Nanobody changes against a cyanobacterial protein

The target is the glycosyl transferase family 3 N-terminal domain-containing protein from Cyanophyceae.

Target sequence: MQAQAALPQLSVEQIVERIFTSRKISRADQQWLMSAMLSKDSLSPEDQTLISRLFHSLQKGTIRAVD

Starting nanobody, numbered sequentially along the chain: EVQLVESGGGLVQPGGSLRLSCAASGFKLRLWIVSWVRQAPGKGLEWIGRIEPDDDTEYNPSLKSLVTISRDNSKNTLYLQMNSLRAEDTATYYCARQRVWYDPITGYLNPSTDYWGQGTTVTVSS

In silico complex, binder last:
């Protein structure tokens, strides 16, 4: 997972938790998460599940897209 | 390590109420679907319901009037409230964590259960 650095990096879990807490997802977050899902090699089964739940909630409208 | 531990089962009279707990560890229950499932003696598994990370709930239609699922994120614990219990509600009650992969091209979700609790037994008997 995260192991470095001088600057903090948000994990998938942190990004997803923020979005569920606020009920809002930015276009940039959507694009990043979609790209991550399409490249699957870099995602753990746990991260895949978190992102999948987020997209499902976006699809049904319980999380709102914002800019 | 992911663990799910159910508790709160026991003997209850017909018409009674009972609240079951599912204590989760090793993951944030807030971000995952953990479903309640039961198995009556000699029967197959019966899905009861779930609460989703967006707080949306879904219940088995045949049980919807009898059960309520809730979650306490500060305790990382899922609850099943059961009311108006009947003899046919005698079962072992499990919580089950759902793993899923989403195909962003087709929009299809492929769910499966990756962790089960040990179960807690409810007996409804006069």
């Amino acid at each position: 997972m995260q192991a470095q650095a001088a600057l903090p990096q948000l994990s998938v879990e942190q990004i997803v938790e923020r979005i569920f807490t606020s009920r809002k997802i930015s276009r940039a977050d959507q694009q990043w998460l979609m790209s991550a899902m399409l490249s699957k090699d870099s995602l753990s089964p746990e991260d895949q599940t978190l992102i999948s739940r987020l997209f499902h909630s976006l699809q049904k409208g319980t999380i709102r897209a914002v800019d | 390590e992911v663990q799910l531990v159910e508790s709160g089962g026991g003997l209850v009279q017909p018409g009674g109420s009972l609240r079951l707990s599912c204590a989760a560890s090793g993951f944030k229950l807030r971000l995952w679907i953990v479903s309640w499932v039961r198995q009556a003696p000699g029967k197959g598994l019966e899905w009861i319901g779930r609460i989703e990370p967006d707080d949306d709930t879904e219940y088995n239609p045949s049980l919807k009037s009898l059960v309520t699922i809730s979650r306490d994120n500060s305790k990382n614990t899922l609850y099943l409230q059961m009311n108006s219990l009947r003899a046919e509600d005698t079962a072992t009650y499990y919580c089950a964590r759902q793993r899923v992969w989403y195909d962003p091209i087709t929009g299809y979700l492929n769910p499966s259960t990756d962790y089960w609790g040990q179960g807690t037994t409810v007996t409804v008997s006069s």

Every structure and every effect on binding described here comes from computation, not from measurement.

1. The first step makes I33->L, V100->S and L109->I in the binder. I33 rests on target R53, V100 on target T49 and R53, and L109 on target S52 and H56. Predicted affinity is about level, so the starting design remains the running best. L33 keeps its contact, S100 trades packing for a hydrogen bond to target R53, and I109 retains only target H56.

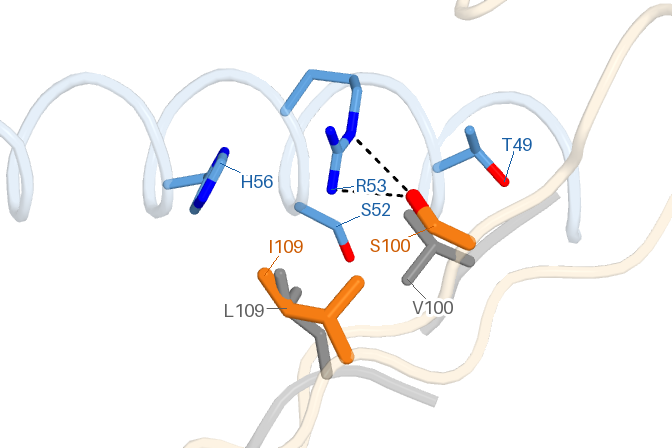
V100->S and L109->I, old side chains gray and new ones orange, with target T49, S52, R53 and H56 in blue. The close-ups each come from a single predicted structure, whose polar contacts are dashed; some don't hold up in repeat predictions, and the text doesn't count them.

2. W101->N, D103->N and L109->I all lie in CDR3. W101 grazes target Q48 and S52, D103 has no lasting partner, and L109 meets target S52 and H56. Predicted affinity rises, and all three changes enter the running best. Neither asparagine holds a contact, I109 only brushes target S52, and binder Y102 loses its hold on that serine. The contacts do not explain the gain.

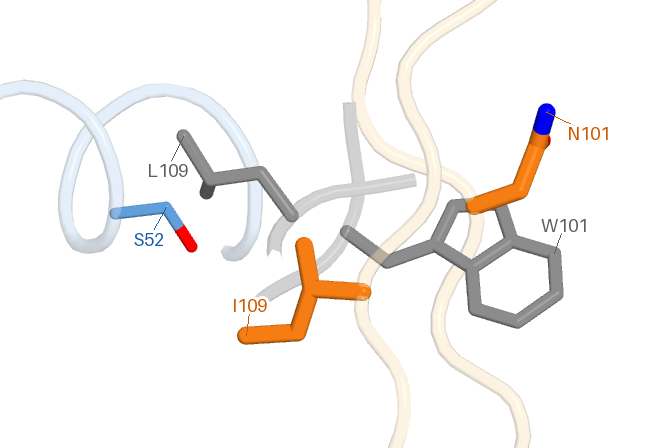
L109->I and W101->N near target S52, with the old binder laid onto the new pose.

3. Next come D54->A, D56->P and Y102->I. Both CDR2 aspartates form salt bridges with target K60, D54 also hydrogen-bonds to target S57 and T62, and Y102 leans on target K40. The step is predicted to weaken binding greatly. A54 meets target F20 and I102 target S52, while P56 has no partner. Binder E52 also lets go of target K60, so lost charge pairing is a likely cause.

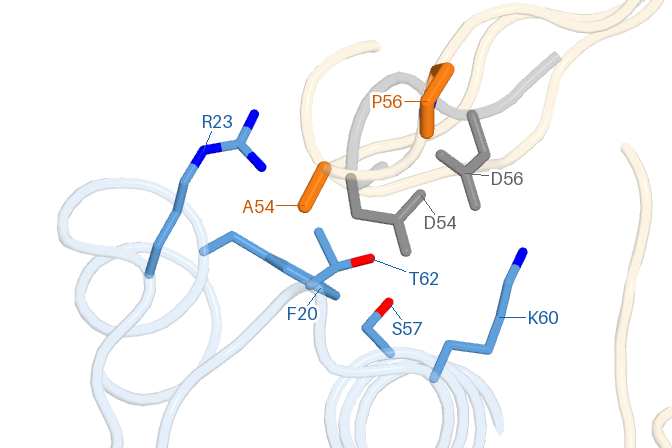
D54->A and D56->P with target F20, R23, S57, K60 and T62.

4. This step combines R30->K, L31->K and P104->Y. In CDR1, R30 hydrogen-bonds to target T21 and L31 lies against target E13 and E17; in CDR3, P104 touches target K40. Predicted affinity falls sharply. The variant cannot be placed reliably on the target, so no contacts are available to explain the loss.

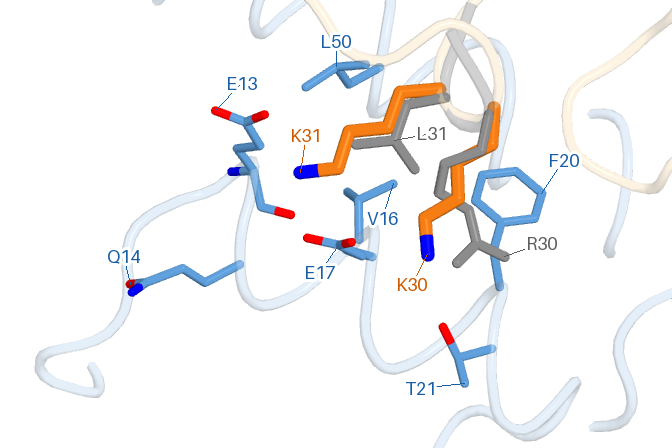
L31->K and R30->K laid onto the earlier pose, near target E13, E17, F20, T21 and L50.

5. The changes are I33->M, R97->M and Y102->R. I33 contacts target R53, R97 skims target E46, and Y102 rests on target K40. A large fall in predicted affinity follows. The modelled binding position is uncertain, and no single change can be blamed.

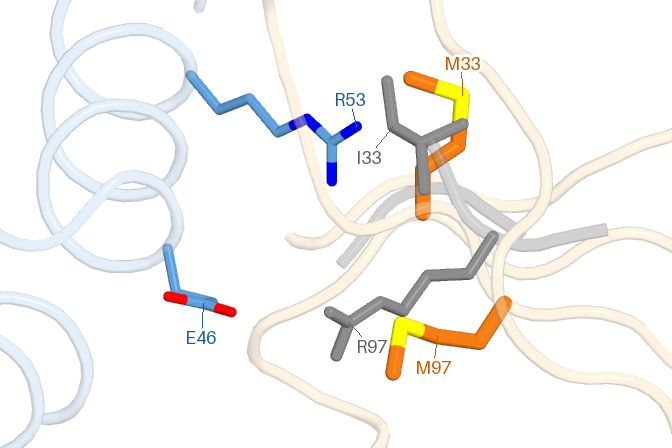
I33->M and R97->M with target E46 and R53.

6. CDR3 takes V100->S, P104->L and P111->D. V100 sits against target T49 and S52, P104 against target K40, and P111 has no stable contact. Predicted affinity rises greatly, making this the running best. S100 hydrogen-bonds to target R53, while D111 and binder E52 form salt bridges with it. L104 reaches target M37 and F55, and binder N101 and the Y102 backbone bond to target K40. Polar partners for the arginine and leucine on a hydrophobic patch plausibly work together; S100 brings no net gain alongside the other changes of step 1.

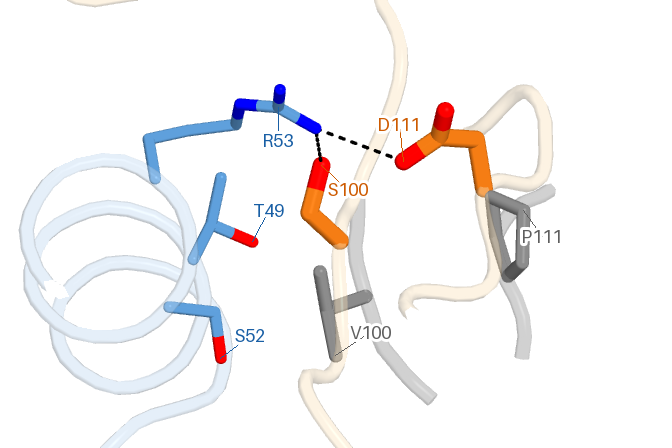
V100->S and P111->D with target T49, S52 and R53.

7. L31->G, R99->Y and L104->N follow. L31 lies against target E13, E17 and L50, R99 against target P45, and L104 against target M37 and F55. Binding is predicted to weaken markedly. G31 hardly reaches the target, Y99 adds a hydrogen bond to target Q48, and N104 bonds to the backbone of target M37. These bonds probably cannot repay the lost leucine packing.

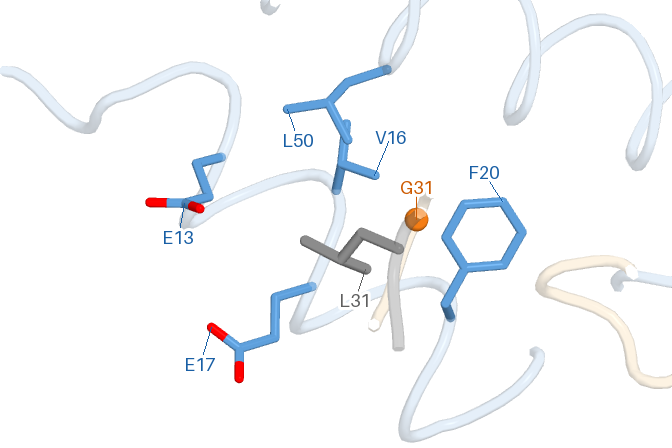
L31->G with target E13, V16, E17, F20 and L50.

8. R30->Y, D55->N and Y102->D span all three loops. R30 touches target F20, D55 pairs with target R23, and Y102 now covers target M37, S52, F55 and H56. Predicted affinity falls steeply. Y30 turns to target E17, N55 loses the salt bridge, and D102 holds no contact. Losing the aromatic cover and the charge pair may both matter.

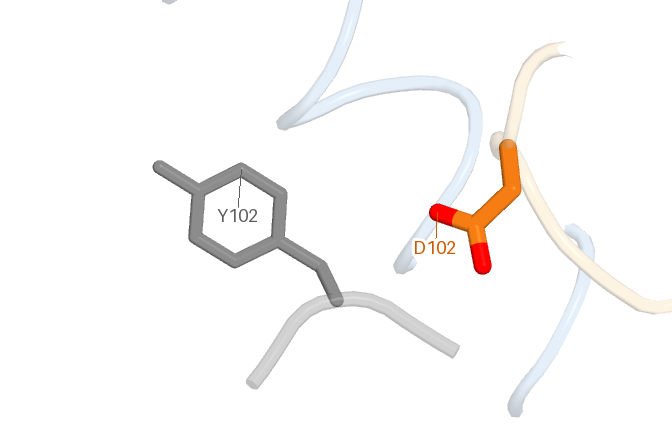
Y102->D, with the old binder laid onto the new pose and no target residue close enough to draw.

9. This step makes K28->N, E52->S and S100->D. K28 pairs with target E17, E52 with target R53 and K60, and S100 bonds to target T49 and R53. The set is predicted to weaken binding substantially. N28 hydrogen-bonds to target E17, but S52 disengages and D100 makes only glancing contact. The lost salt bridges are a likely cost, and the new acid forms none with target R53.

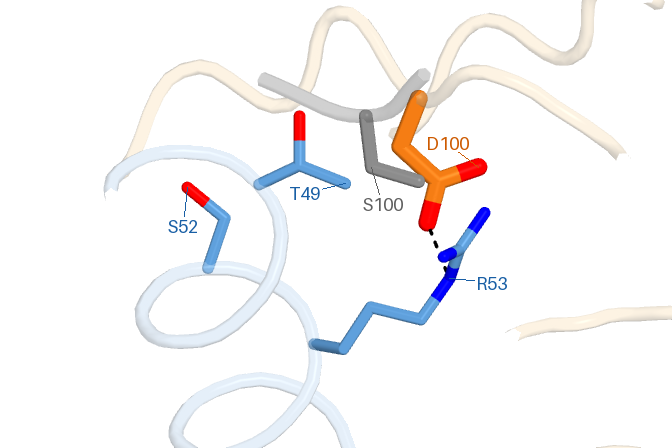
S100->D with target T49, S52 and R53.

10. The binder receives L31->W, P53->F and D54->T. L31 touches target E13, E17 and L50, P53 touches target F20, and D54 links target S57, K60 and T62. Predicted affinity falls far below the running best. Both new rings meet target F20, whereas T54 only grazes target R23. As in step 3, loss of the aspartate's polar network is a plausible cause.

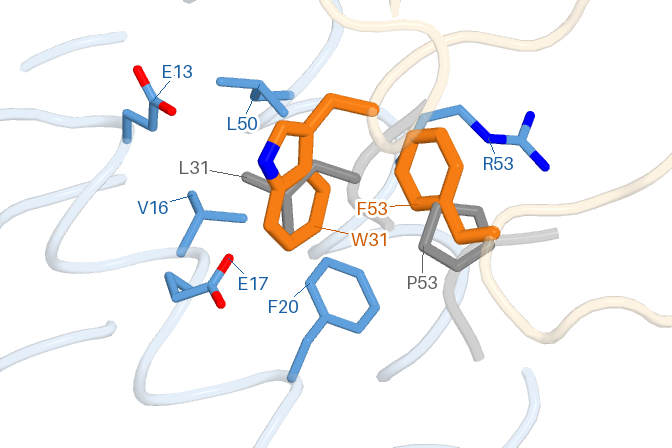
L31->W and P53->F with target E13, V16, E17, F20, L50 and R53.

11. Next are L31->I, W32->S and D111->N. L31 contacts target E13, E17 and L50, W32 covers target E46, T49 and L50, and D111 pairs with target R53. Predicted affinity falls heavily. I31 keeps the leucine's partners, S32 has none, and N111 offers a hydrogen bond in place of the salt bridge. That points toward the missing ring or the missing charge.

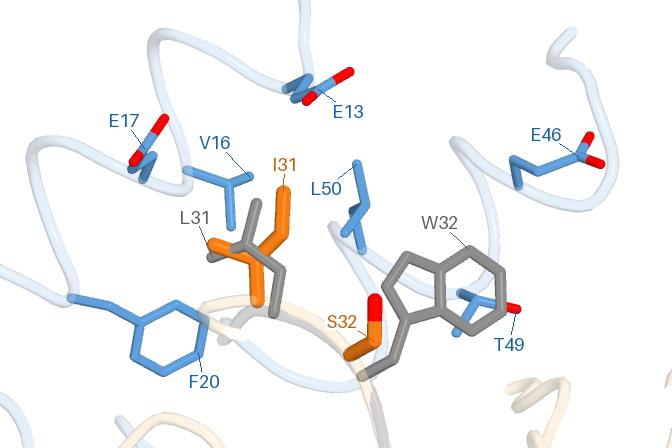
L31->I and W32->S near target E13, E17, E46, T49 and L50.

12. S100->V, I109->E and D111->V alter residues that all contact target R53; S100 also meets target T49, and I109 target S52 and H56. The changes are predicted to weaken binding. E109 gains a salt bridge to the arginine, but V100 no longer hydrogen-bonds to it and V111 disengages. The relocated acid apparently does not replace the lost bonds and packing.

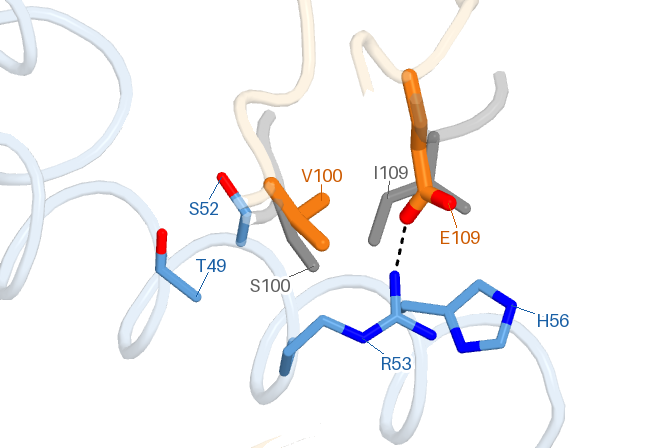
S100->V and I109->E with target T49, S52, R53 and H56.

13. W32->Y, P53->E and Y102->S come together. W32 rests on target E46, T49 and L50, P53 on target F20, and Y102 on target M37, S52, F55 and H56. There is a large fall in predicted affinity. Y32 retains target T49 and L50, E53 adds a bond to target S57, and S102 loses contact. Removing the ring at binder position 102 seems the likeliest cost, echoing step 8.

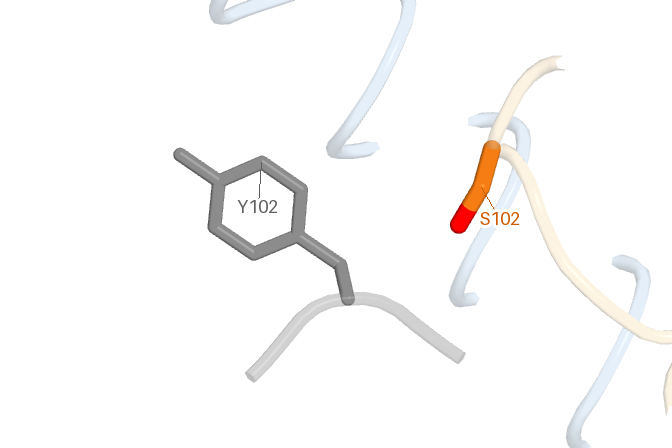
Y102->S, with the old binder laid onto the new pose and no target residue near enough to show.

14. The changes are E58->A, N101->E and L104->P. E58 has no steady partner, N101 bonds to target K40, and L104 lies on target M37 and F55. Predicted affinity falls. A58 stays unengaged, E101 only brushes target S52, and P104 meets target M34 and M37. The loss of hydrogen bonds to target K40 and packing on target F55 may account for it.

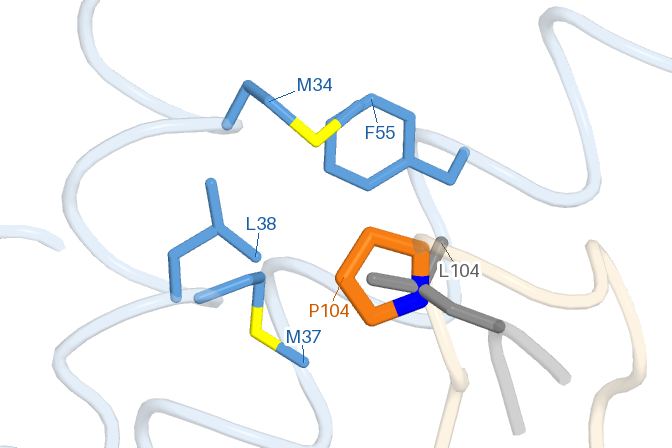
L104->P with target M34, M37, L38 and F55.

15. This step makes W32->Y, I33->L and Q98->H. W32 covers target E46, T49 and L50, I33 meets target R53, and Q98 skims target T49. The set is predicted to strengthen binding and joins the running best. Y32 gives up target E46, while L33 and H98 keep the old contacts. Binder R50 no longer sits close to target R53, which could ease repulsion, but that also happens in steps 1, 9 and 13 without a gain. The cause remains unclear.

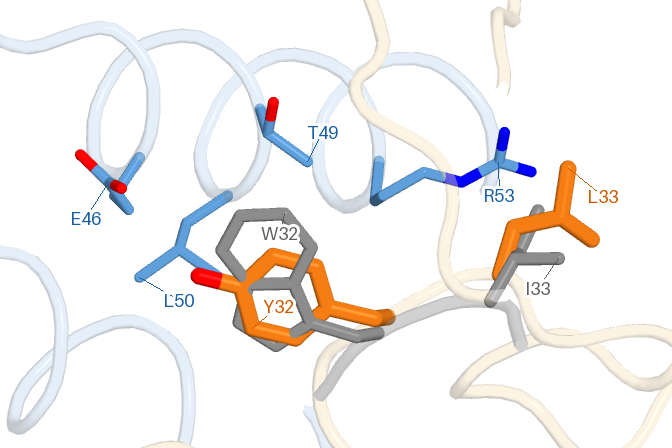
W32->Y and I33->L with target E46, T49, L50 and R53.

16. D55->Q, N101->L and I109->E follow. D55 pairs with target R23, N101 bonds to target K40, and I109 lies along target S52, R53 and H56. Predicted affinity falls sharply. Q55 and L101 lose those polar links, and E109 exchanges packing for a salt bridge to target R53 and a hydrogen bond to target H56. As in step 12, the new bridge seems insufficient compensation.

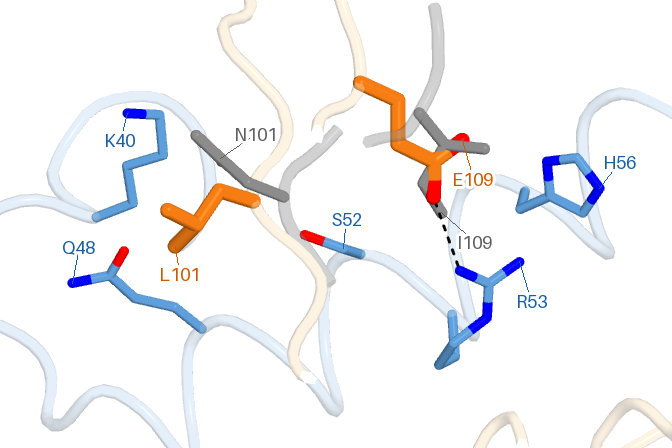
I109->E and N101->L with target K40, Q48, S52, R53 and H56.

17. The binder takes Y32->W, S100->V and L104->I. Y32 touches target T49 and L50, S100 bonds to target T49 and R53, and L104 meets target M37 and F55. Binding is predicted to weaken greatly. W32 regains target E46, but V100 leaves target R53 and I104 shifts to target K40. Much of the network gained in step 6 disappears, suggesting that CDR3 is sensitive to side-chain shape.

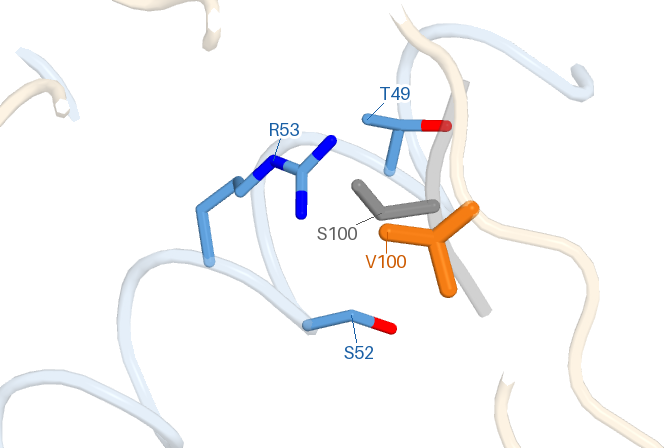
S100->V with target T49, S52 and R53.

18. This step combines L31->D, L33->T and Y102->W. L31 lies against target E13, E17 and L50, L33 against target R53, and Y102 against target M37, S52, F55 and H56. Predicted affinity falls steeply. No dependable complex emerges. An aspartate beside the target's glutamates could be repelled, though no contacts confirm this.

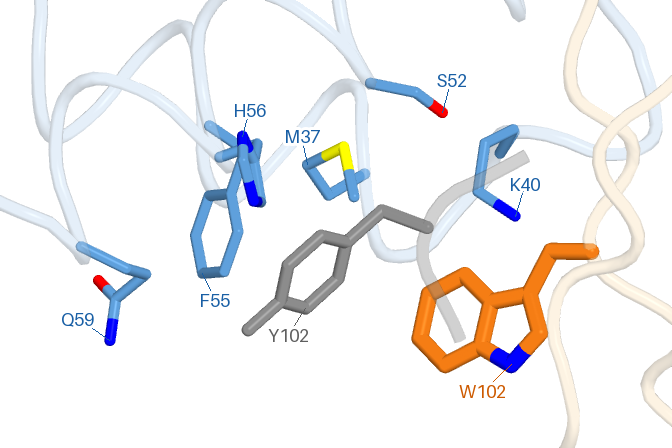
Y102->W laid onto the earlier pose, with target M37, K40, S52, F55, H56 and Q59.

The overall best is the design from step 15, with predicted affinity far above the start and a confidently modelled interface. It carries W32->Y, I33->L, Q98->H, V100->S, W101->N, D103->N, P104->L, L109->I and P111->D.

Final sequence: EVQLVESGGGLVQPGGSLRLSCAASGFKLRLYLVSWVRQAPGKGLEWIGRIEPDDDTEYNPSLKSLVTISRDNSKNTLYLQMNSLRAEDTATYYCARHRSNYNLITGYINDSTDYWGQGTTVTVSS

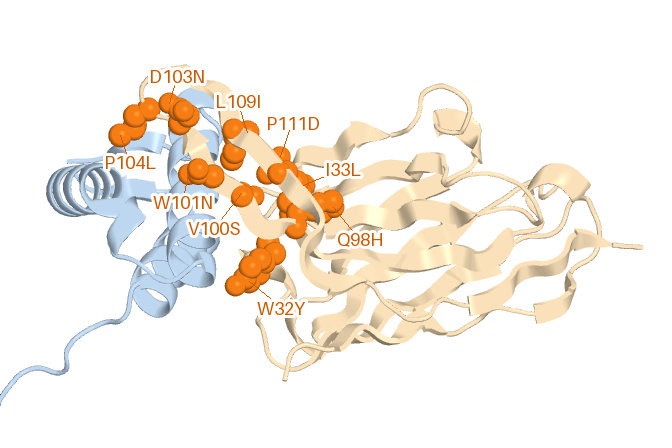
The final complex, target pale blue and binder pale orange, with side chains that differ from the start as orange spheres.

Since changes come in groups, the preferences at single positions are inferences. The predictions favor acids facing the target's basic residues: binder E52, D54 and D56 around target K60, binder D55 at target R23, and binder E52 and D111, helped by the S100 hydroxyl, at target R53. Binder K28 supplies the opposite charge to target E13 and E17, and binder N101 hydrogen-bonds to target K40.

For packing, they favor leucine at binder position 31, an aromatic ring at 32 over target T49 and L50, and binder Y102 and L104 on target M37 and F55, with binder I109 alongside. They disfavor neutralizing the CDR2 acids that form salt bridges, replacing the packing residues with small or charged ones, and giving up established packing for an isolated new polar bond.